Designing a minibinder against a Bacillales transcriptional regulator

The target is a predicted transcriptional regulator from Bacillales that contains HTH and PUA-like domains, and the sequence shown may be one domain of it.

Target sequence: MQNEIFISIKPVYCKKIKERKKLNEFRNYKPKNQIKRFWIYESSPTSALKYIADVSLPIEYPNKVEELADGDDRFNNGENGKYAFYIERLFQLEIPIELKELKSDFSFTPPQGFAYTSTYPNLVDFVENKIRLNRVF

Starting binder: MSAEEKRRVLQQLLDQFLANVKQQYKGSAVEEAVEDFLDQVESNMQEFMKDLDPEELEDLEQEFKNSAANLPQSVKQQLEAFMQQVKAVMAQ

Modelled complex:
């Protein structure tokens, strides 16, 4: 069973996640499998795989999240996705992998929704065996 | 065709593709792998339909091909036919 996914997040939201100014990732869908981990590609202009996050089981609207940070109030109003994934821990890749290398070395295409990590086994293997992860929180 | 009409047609095409492939492999040895693939197609198409950016079509198709790489040839052929329909709608 696949429980880890790649997702794309805009740089402004990645910065807020890193600073704990955004606590939940909001999506209109949830993968059918229970997801424990996001592999975060930070989109343009950064265009790099930069983070791995451990996440909770999602809260589904109309169940509410605690209104503590960016997007929480809008989610509780039904205005910011149907599913909220709380980000429990964040790791940063010591050396981000830029899109040019992601494409040329791993055939990676940044997902518009999500992709299971099993789609890119060589990329997963590379990160797990060759890239040091630094705990951000 | 307006953006809203494109979204409606694309949603109908998506629903039909998902239902057909899911039914074909229901109970098969590859059912779980097929459902993971369909899950990815659905999520990526829903995100694509938000902006309907034609510049994203090539990457979208490549992502689906990556996700289908180890699936039966029938799935790959149906994906190809589905992507041709998507491109035709986007050309309207």
């Amino acid at each position: 069973m696949q429980n880890e996914i790649f997702i794309s997040i805009k740089p402004v939201y990645c910065k807020k996640i890193k600073e704990r100014k955004k606590l939940n990732e909001f999506r209109n869908y949830k993968p059918k499998n229970q997801i424990k981990r996001f592999w975060i590609y930070e989109s343009s202009p950064t265009s790099a795989l930069k983070y791995i996050a451990d996440v909770s089981l999602p809260i589904e609207y109309p169940n509410k999240v605690e209104e503590l940070a960016d997007g929480d109030d809008r989610f509780n109003n039904g205005e910011n996705g149907k599913y909220a994934f709380y980000i429990e821990r964040l790791f940063q890749l010591e050396i981000p992998i830029e899109l040019k290398e992601l494409k040329s070395d791993f055939s990676f295409t940044p997902p518009q929704g999500f992709a299971y990590t099993s789609t890119y086994p060589n990329l997963v293997d590379f990160v797990e065996n060759k890239i040091r992860l630094n705990r951000v929180f | 065709m307006s953006a809203e009409e494109k979204r409606r047609v694309l949603q109908q095409l998506l629903d039909q593709f998902l239902a057909n492939v899911k039914q074909q492999y229901k109970g098969s040895a590859v059912e779980e792998a097929v459902e993971d693939f369909l899950d990815q197609v659905e999520s990526n198409m829903q995100e694509f339909m938000k902006d309907l950016d034609p510049e994203e079509l090539e990457d979208l198709e490549q992502e689906f091909k990556n996700s289908a790489a180890n699936l039966p040839q029938s799935v790959k052929q149906q994906l190809e036919a589905f992507m041709q329909q998507v491109k035709a709608v986007m050309a309207q």

All structures and binding outcomes here are computed rather than measured.

Problem: Someone claims that the D59M variant is a better binder than the starting design. Agree or disagree?

Solution: Disagree; it is predicted to bind worse. D59, in the binder's helix 3, rests against target T109. Methionine keeps that contact and reaches target P110, while binder N44 and L60 settle against target Q112. These added contacts do not explain the decline, and the starting design remains the current lead.

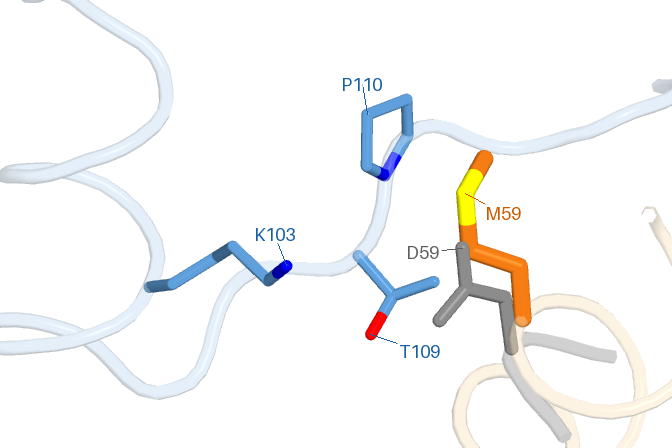
D59M near target K103, T109 and P110, with the old side chain in gray, the new one in orange and target residues in blue. These views use one predicted model apiece and draw its polar contacts as dashes; only those that persist from model to model count as bonds in the text.

Problem: Tighter or looser binding after E32I?

Solution: Looser, by prediction. E32, in helix 2, only grazes target M1, and isoleucine makes no lasting contact with the target. So small a difference says little about the cause, though a branched hydrophobic residue may suit this spot on the helix less than glutamate does. E32 stays.

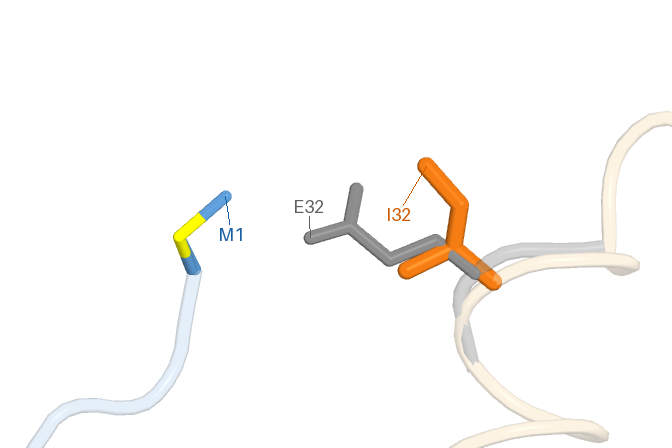
E32I beside target M1.

Problem: Would you keep the N66A variant or drop it?

Solution: Drop it; predicted binding suffers badly. N66, in helix 3, hydrogen-bonds to the backbone of target S107 and to target Y120, and also lies against that tyrosine. With alanine, the binder has no reliable placement on the target. A methyl group cannot make the amide's hydrogen bonds, which suggests that they anchor this part of the helix.

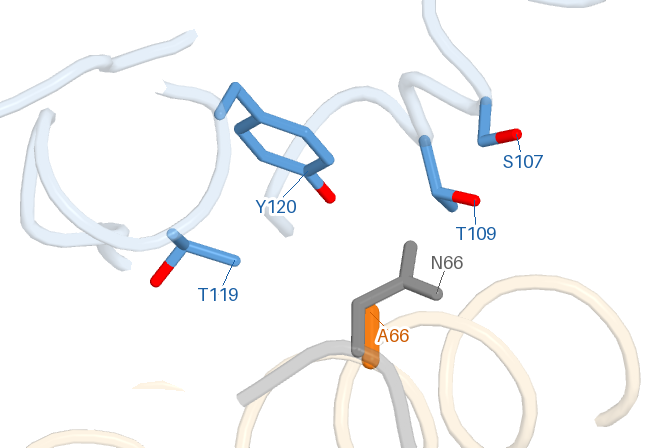
N66A among target S107, T109, T119 and Y120.

Problem: What is the effect of E47Q on binding to the target?

Solution: Negative, as modelled. E47, in helix 2, sits against target Q112 and G113, whereas glutamine touches only Q112. Binder L60 picks up contact with Q112, but binder N44 loses its hydrogen bond to that residue's backbone. Removing the charge seems to disturb the neighboring fit, even with a side chain of similar shape. The lead keeps E47.

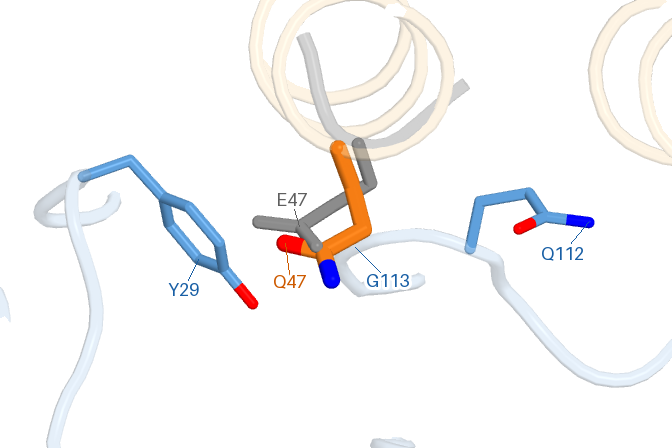
E47Q next to target Y29, Q112 and G113.

Problem: If E63R went into the binder, would the complex with the target be more or less stable?

Solution: Less stable, according to the prediction. E63, in helix 3, contacts target T109 and hydrogen-bonds to target Y120. Arginine gives up the Y120 bond, stretches along target T109, P110 and P111, and bonds to the P110 backbone. Its length or positive charge may be a poor match for this loop despite the wider contact. The change is set aside.

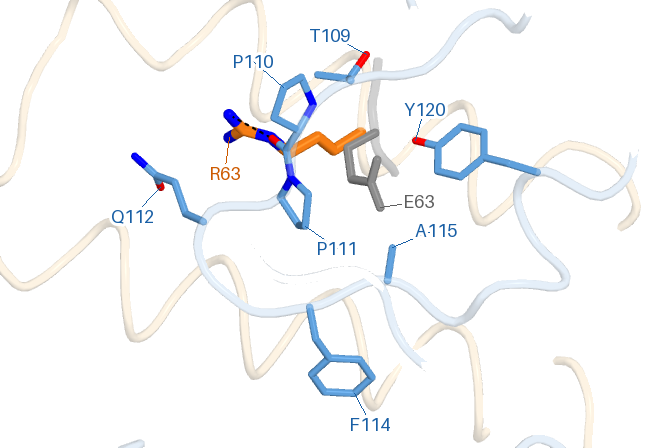
E63R by target T109, P110, P111 and Y120.

Problem: The claim is that the E63W variant binds better than the current lead. Agree or disagree?

Solution: Disagree; its computed binding is worse. Tryptophan trades the glutamate's Y120 bond for one to the target T109 backbone, and covers target T109, P111 and A115. Binder L60 meets target Q112, but binder D36 loses its bond to target N33, and binder D39 and D59 lose touch with target P31 and T109, respectively. The bulky ring plausibly nudges both helices out of place, so it is not adopted.

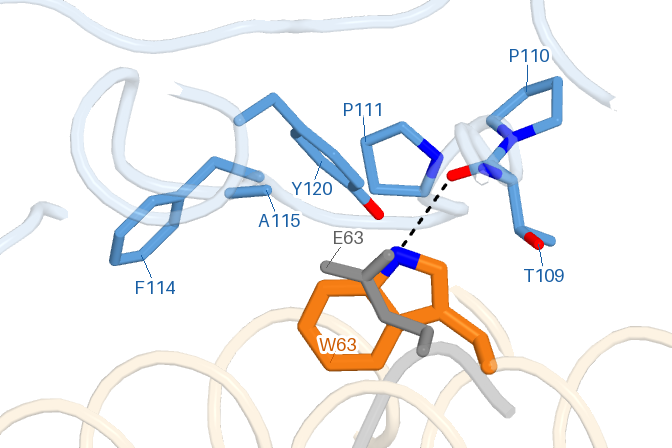
E63W among target T109, P111, A115 and Y120.

Problem: Does binding get tighter or looser after Q46M?

Solution: Tighter, the prediction says. Q46, in helix 2, merely brushes target Y29, while methionine lies against target N28. A flexible, nonpolar side chain can probably cover this edge of the interface without needing a hydrogen-bond partner. The Q46M variant becomes the current lead.

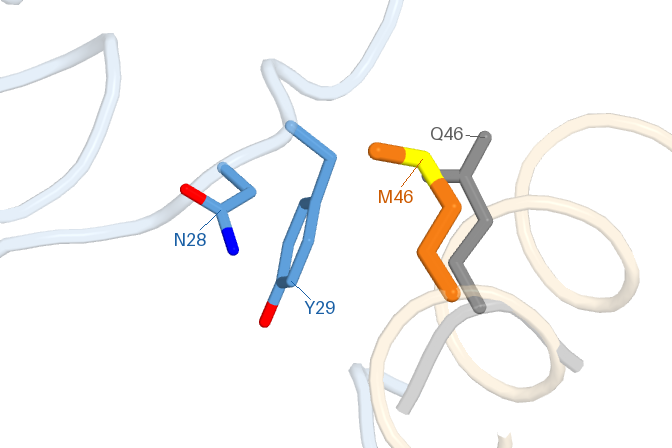
Q46M beside target N28 and Y29.

Problem: Would you keep or drop the S67P variant?

Solution: Drop it; modelled binding falls sharply. S67, in helix 3, hardly reaches target T119, and proline makes firmer contact there. However, binder E63 abandons its bond to target Y120, turning to touch target P111 and bond to the side chain and backbone of target Q112. Binder D36 loses its bond to target N33, and binder D59 leaves target T109. Proline lacks a backbone NH and may reshape the helix in a way that this lead, with E63 a turn away, accommodates poorly.

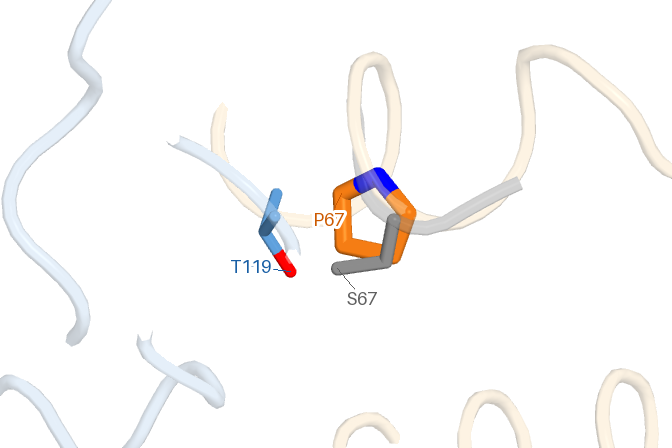
S67P next to target T119.

Problem: What effect does L60K/E63M have on binding?

Solution: Negative, by computation. Both changes are in helix 3. L60 only skims target Q112, whereas lysine leans on it and forms a hydrogen bond. M63 touches target T109 and P111 but cannot make the glutamate's bond to Y120. Binder E35 gains contact with target K32, while binder E47 loses target G113 and binder N66 lets go of Y120 altogether. That disruption at N66 may be the cost, though neither change can be blamed alone. Neither is carried forward.

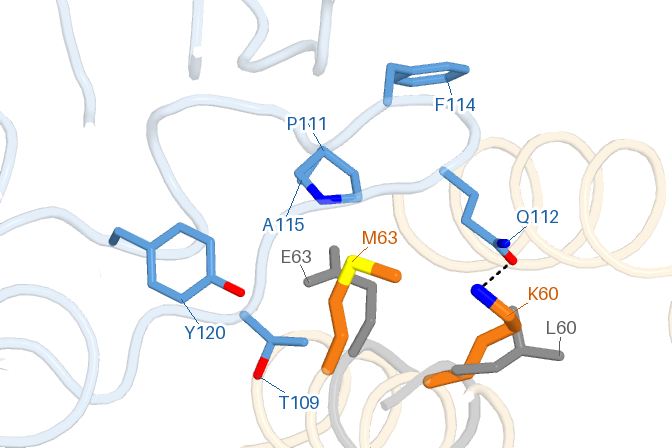
L60K/E63M near target T109, P111, Q112 and Y120.

Problem: With D39Y/N44Y in the binder, would the complex be more or less stable?

Solution: Far less stable, as predicted. In helix 2, D39 nestles against target P31, K32 and F114 and hydrogen-bonds to the K32 backbone and target Y116. N44 bonds to the backbone of target Q112, G113 and F114. With both tyrosines, no dependable binding arrangement emerges. Large rings probably cannot fit where short polar groups approach the backbone so closely, but the pair does not show which change matters more. The lead is unchanged.

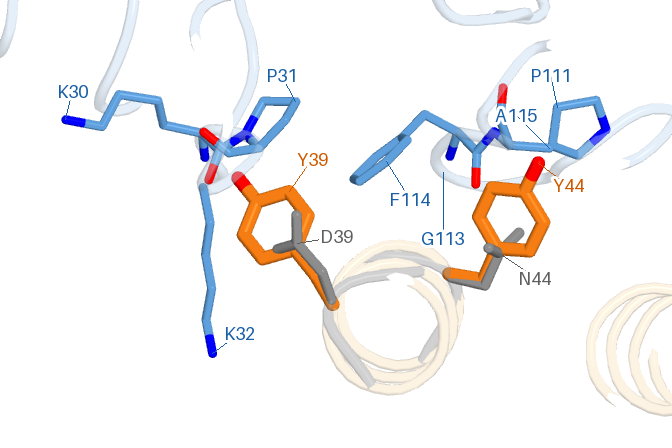
D39Y/N44Y laid onto the earlier design's pose, near target P31, K32, G113 and F114.

Problem: Suppose the D39P variant is claimed to be a better binder than the current lead. Agree or disagree?

Solution: Disagree; it is expected to bind much worse, and its position on the target becomes uncertain. Proline cannot reproduce the aspartate's hydrogen bonds to target K32 and Y116, and it may also kink helix 2. This time position 39 is changed alone, which supports a central role for D39. It stays.

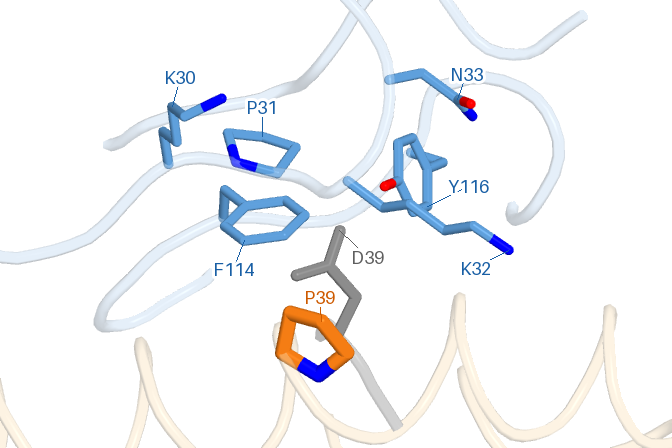
D39P among target P31, K32, F114 and Y116.

Problem: Tighter or looser binding after E63N?

Solution: Much tighter, in the prediction. Asparagine keeps the contact with target T109 and exchanges the glutamate's Y120 bond for hydrogen bonds to the target P110 backbone and to target Q112. The Y120 bond is evidently dispensable at this position. Arginine also bonded to P110 without benefit, so the likely advantage is a compact, neutral amide that engages the loop without crowding it. The current lead now carries Q46M/E63N.

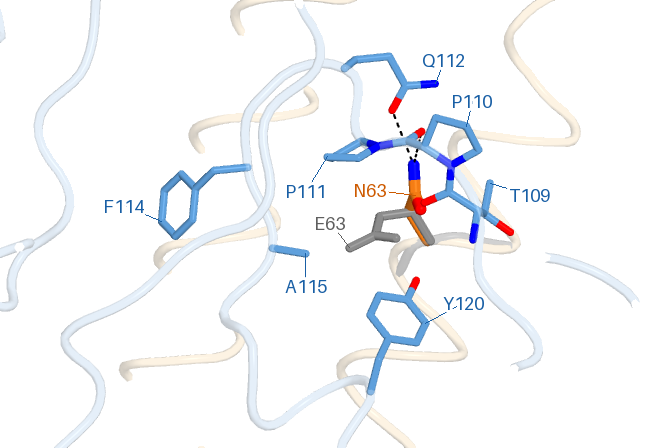
E63N by target T109, P110, Q112 and Y120.

Problem: Would you keep the S67P/Q85K variant or drop it?

Solution: Keep it; predicted binding improves. Proline again turns a glancing touch on target T119 into steady contact. Position 85, in helix 4, has no consistent target contact as either glutamine or lysine. Binder D39 gains contact with target Y116, binder S43 meets target G113, and binder E56 bonds to target Q112, while binder M46 loses contact with target Y29.

S67P alone was predicted to do much harm when position 63 was glutamate. N63 may accommodate the proline better, or K85 may help indirectly, and these variants cannot separate the two explanations. Both changes join the current lead.

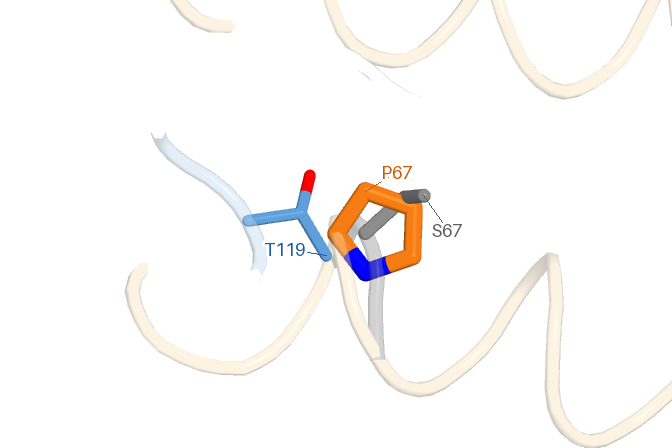
S67P beside target T119.

Problem: What does Q40W do to binding?

Solution: Negative, and strongly so in the model. Q40, in helix 2, lies along target F114, A115 and Y116, hydrogen-bonding to the Y116 backbone and to target T119. The tryptophan variant finds no convincing way to sit on the target. Although aromatic residues are nearby, the site appears to need a slim side chain that can both donate and accept hydrogen bonds. Q40 is retained.

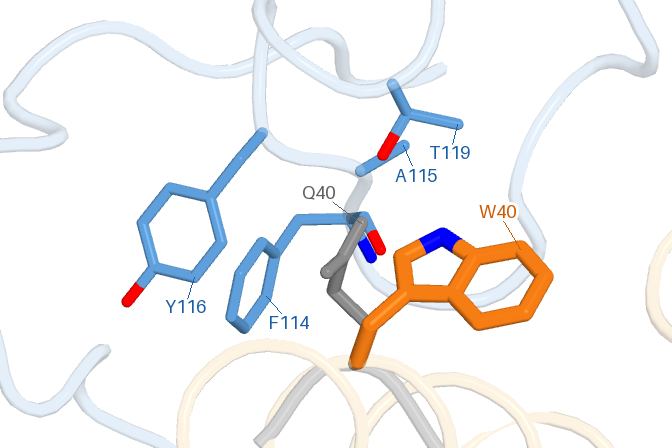
Q40W laid onto the earlier design's pose, near target F114, A115, Y116 and T119.

Problem: If F48L went into the binder, would the complex be more or less stable?

Solution: Much less stable, by prediction. F48, in helix 2, scarcely touches target Q112, and leucine has no regular target contact. Yet the interface rearranges: binder D39 and E42 form hydrogen bonds to target Y29, while binder E47 slips off it. D39 also loses contact with target Y116, and binder N44 loses its bond to the target F114 backbone. The phenylalanine may support the binder's own fold and so position the residues that meet the target. It stays.

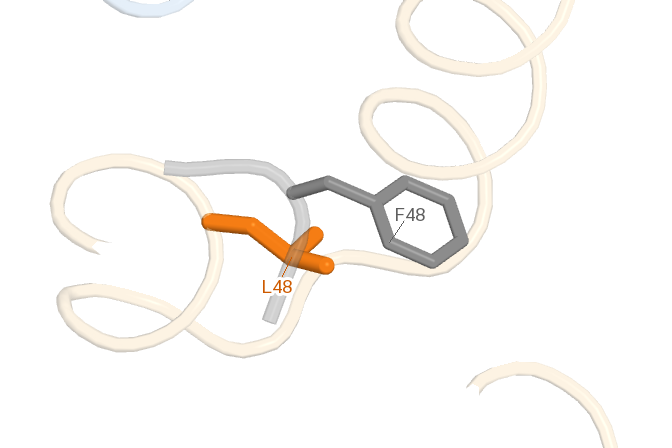
F48L, with no target residue close enough to be drawn.

Problem: Here the claim is that the N44Q/K50E variant outdoes the current lead. Agree or disagree?

Solution: Disagree; its modelled binding is worse. Both changes are in helix 2. Where N44 bonds to the backbone of target Q112, G113 and F114, glutamine holds only F114. K50 is at the fringe of target N28, and glutamate forms a hydrogen bond to it. Binder M46 regains target Y29, and binder E56 now bonds to Q112 through its backbone instead of its side chain. The longer amide at 44 probably matches the loop less well, though its effect is not isolated from K50E. Both are discarded.

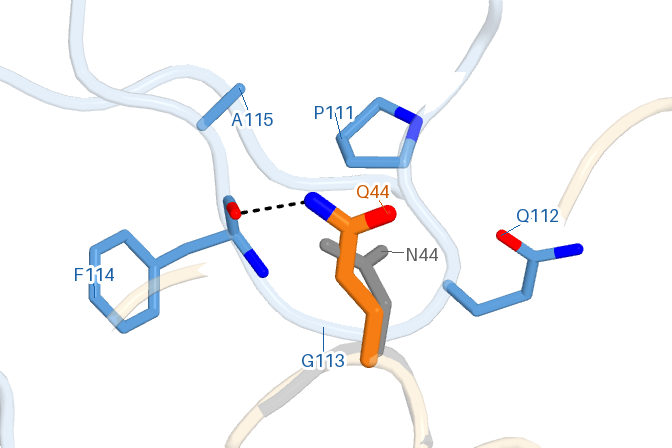
N44Q against target Q112, G113 and F114.

The best design overall carries Q46M/E63N/S67P/Q85K. It has a confidently modelled interface and is predicted to bind far better than the starting design.

Final binder: MSAEEKRRVLQQLLDQFLANVKQQYKGSAVEEAVEDFLDQVESNMMEFMKDLDPEELEDLEQNFKNPAANLPQSVKQQLEAFMQKVKAVMAQ

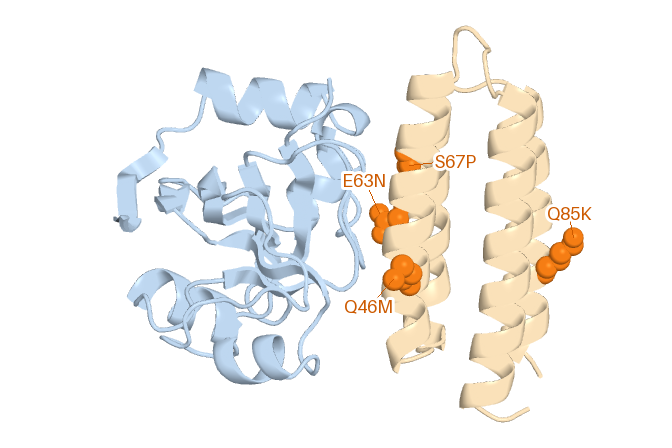
The whole final complex, with the target in pale blue, the binder in pale orange and the side chains that differ from the start as orange spheres.

The predictions favor a binder that meets this target's loops with well-fitted polar side chains. On helix 2, that means a short acid at 39 for target K32 and Y116, glutamine at 40 for target Y116 and T119, and asparagine at 44 for the target backbone from Q112 to F114. On helix 3, they favor small amides at 63, for target P110 and Q112, and at 66, for target S107 and Y120. Methionine suits position 46 beside target N28, while proline at 67 is favored only in the company of N63 and K85.

They also favor keeping binder E32, E47, F48 and D59, even where direct contact is sparse. What they discourage is bulky rings at the central polar positions, proline at 39, long side chains at 63 and removal of the amide at 66. Against this target, extra contact is no guarantee of better predicted binding, especially when it displaces the hydrogen bonds that other binder residues already make.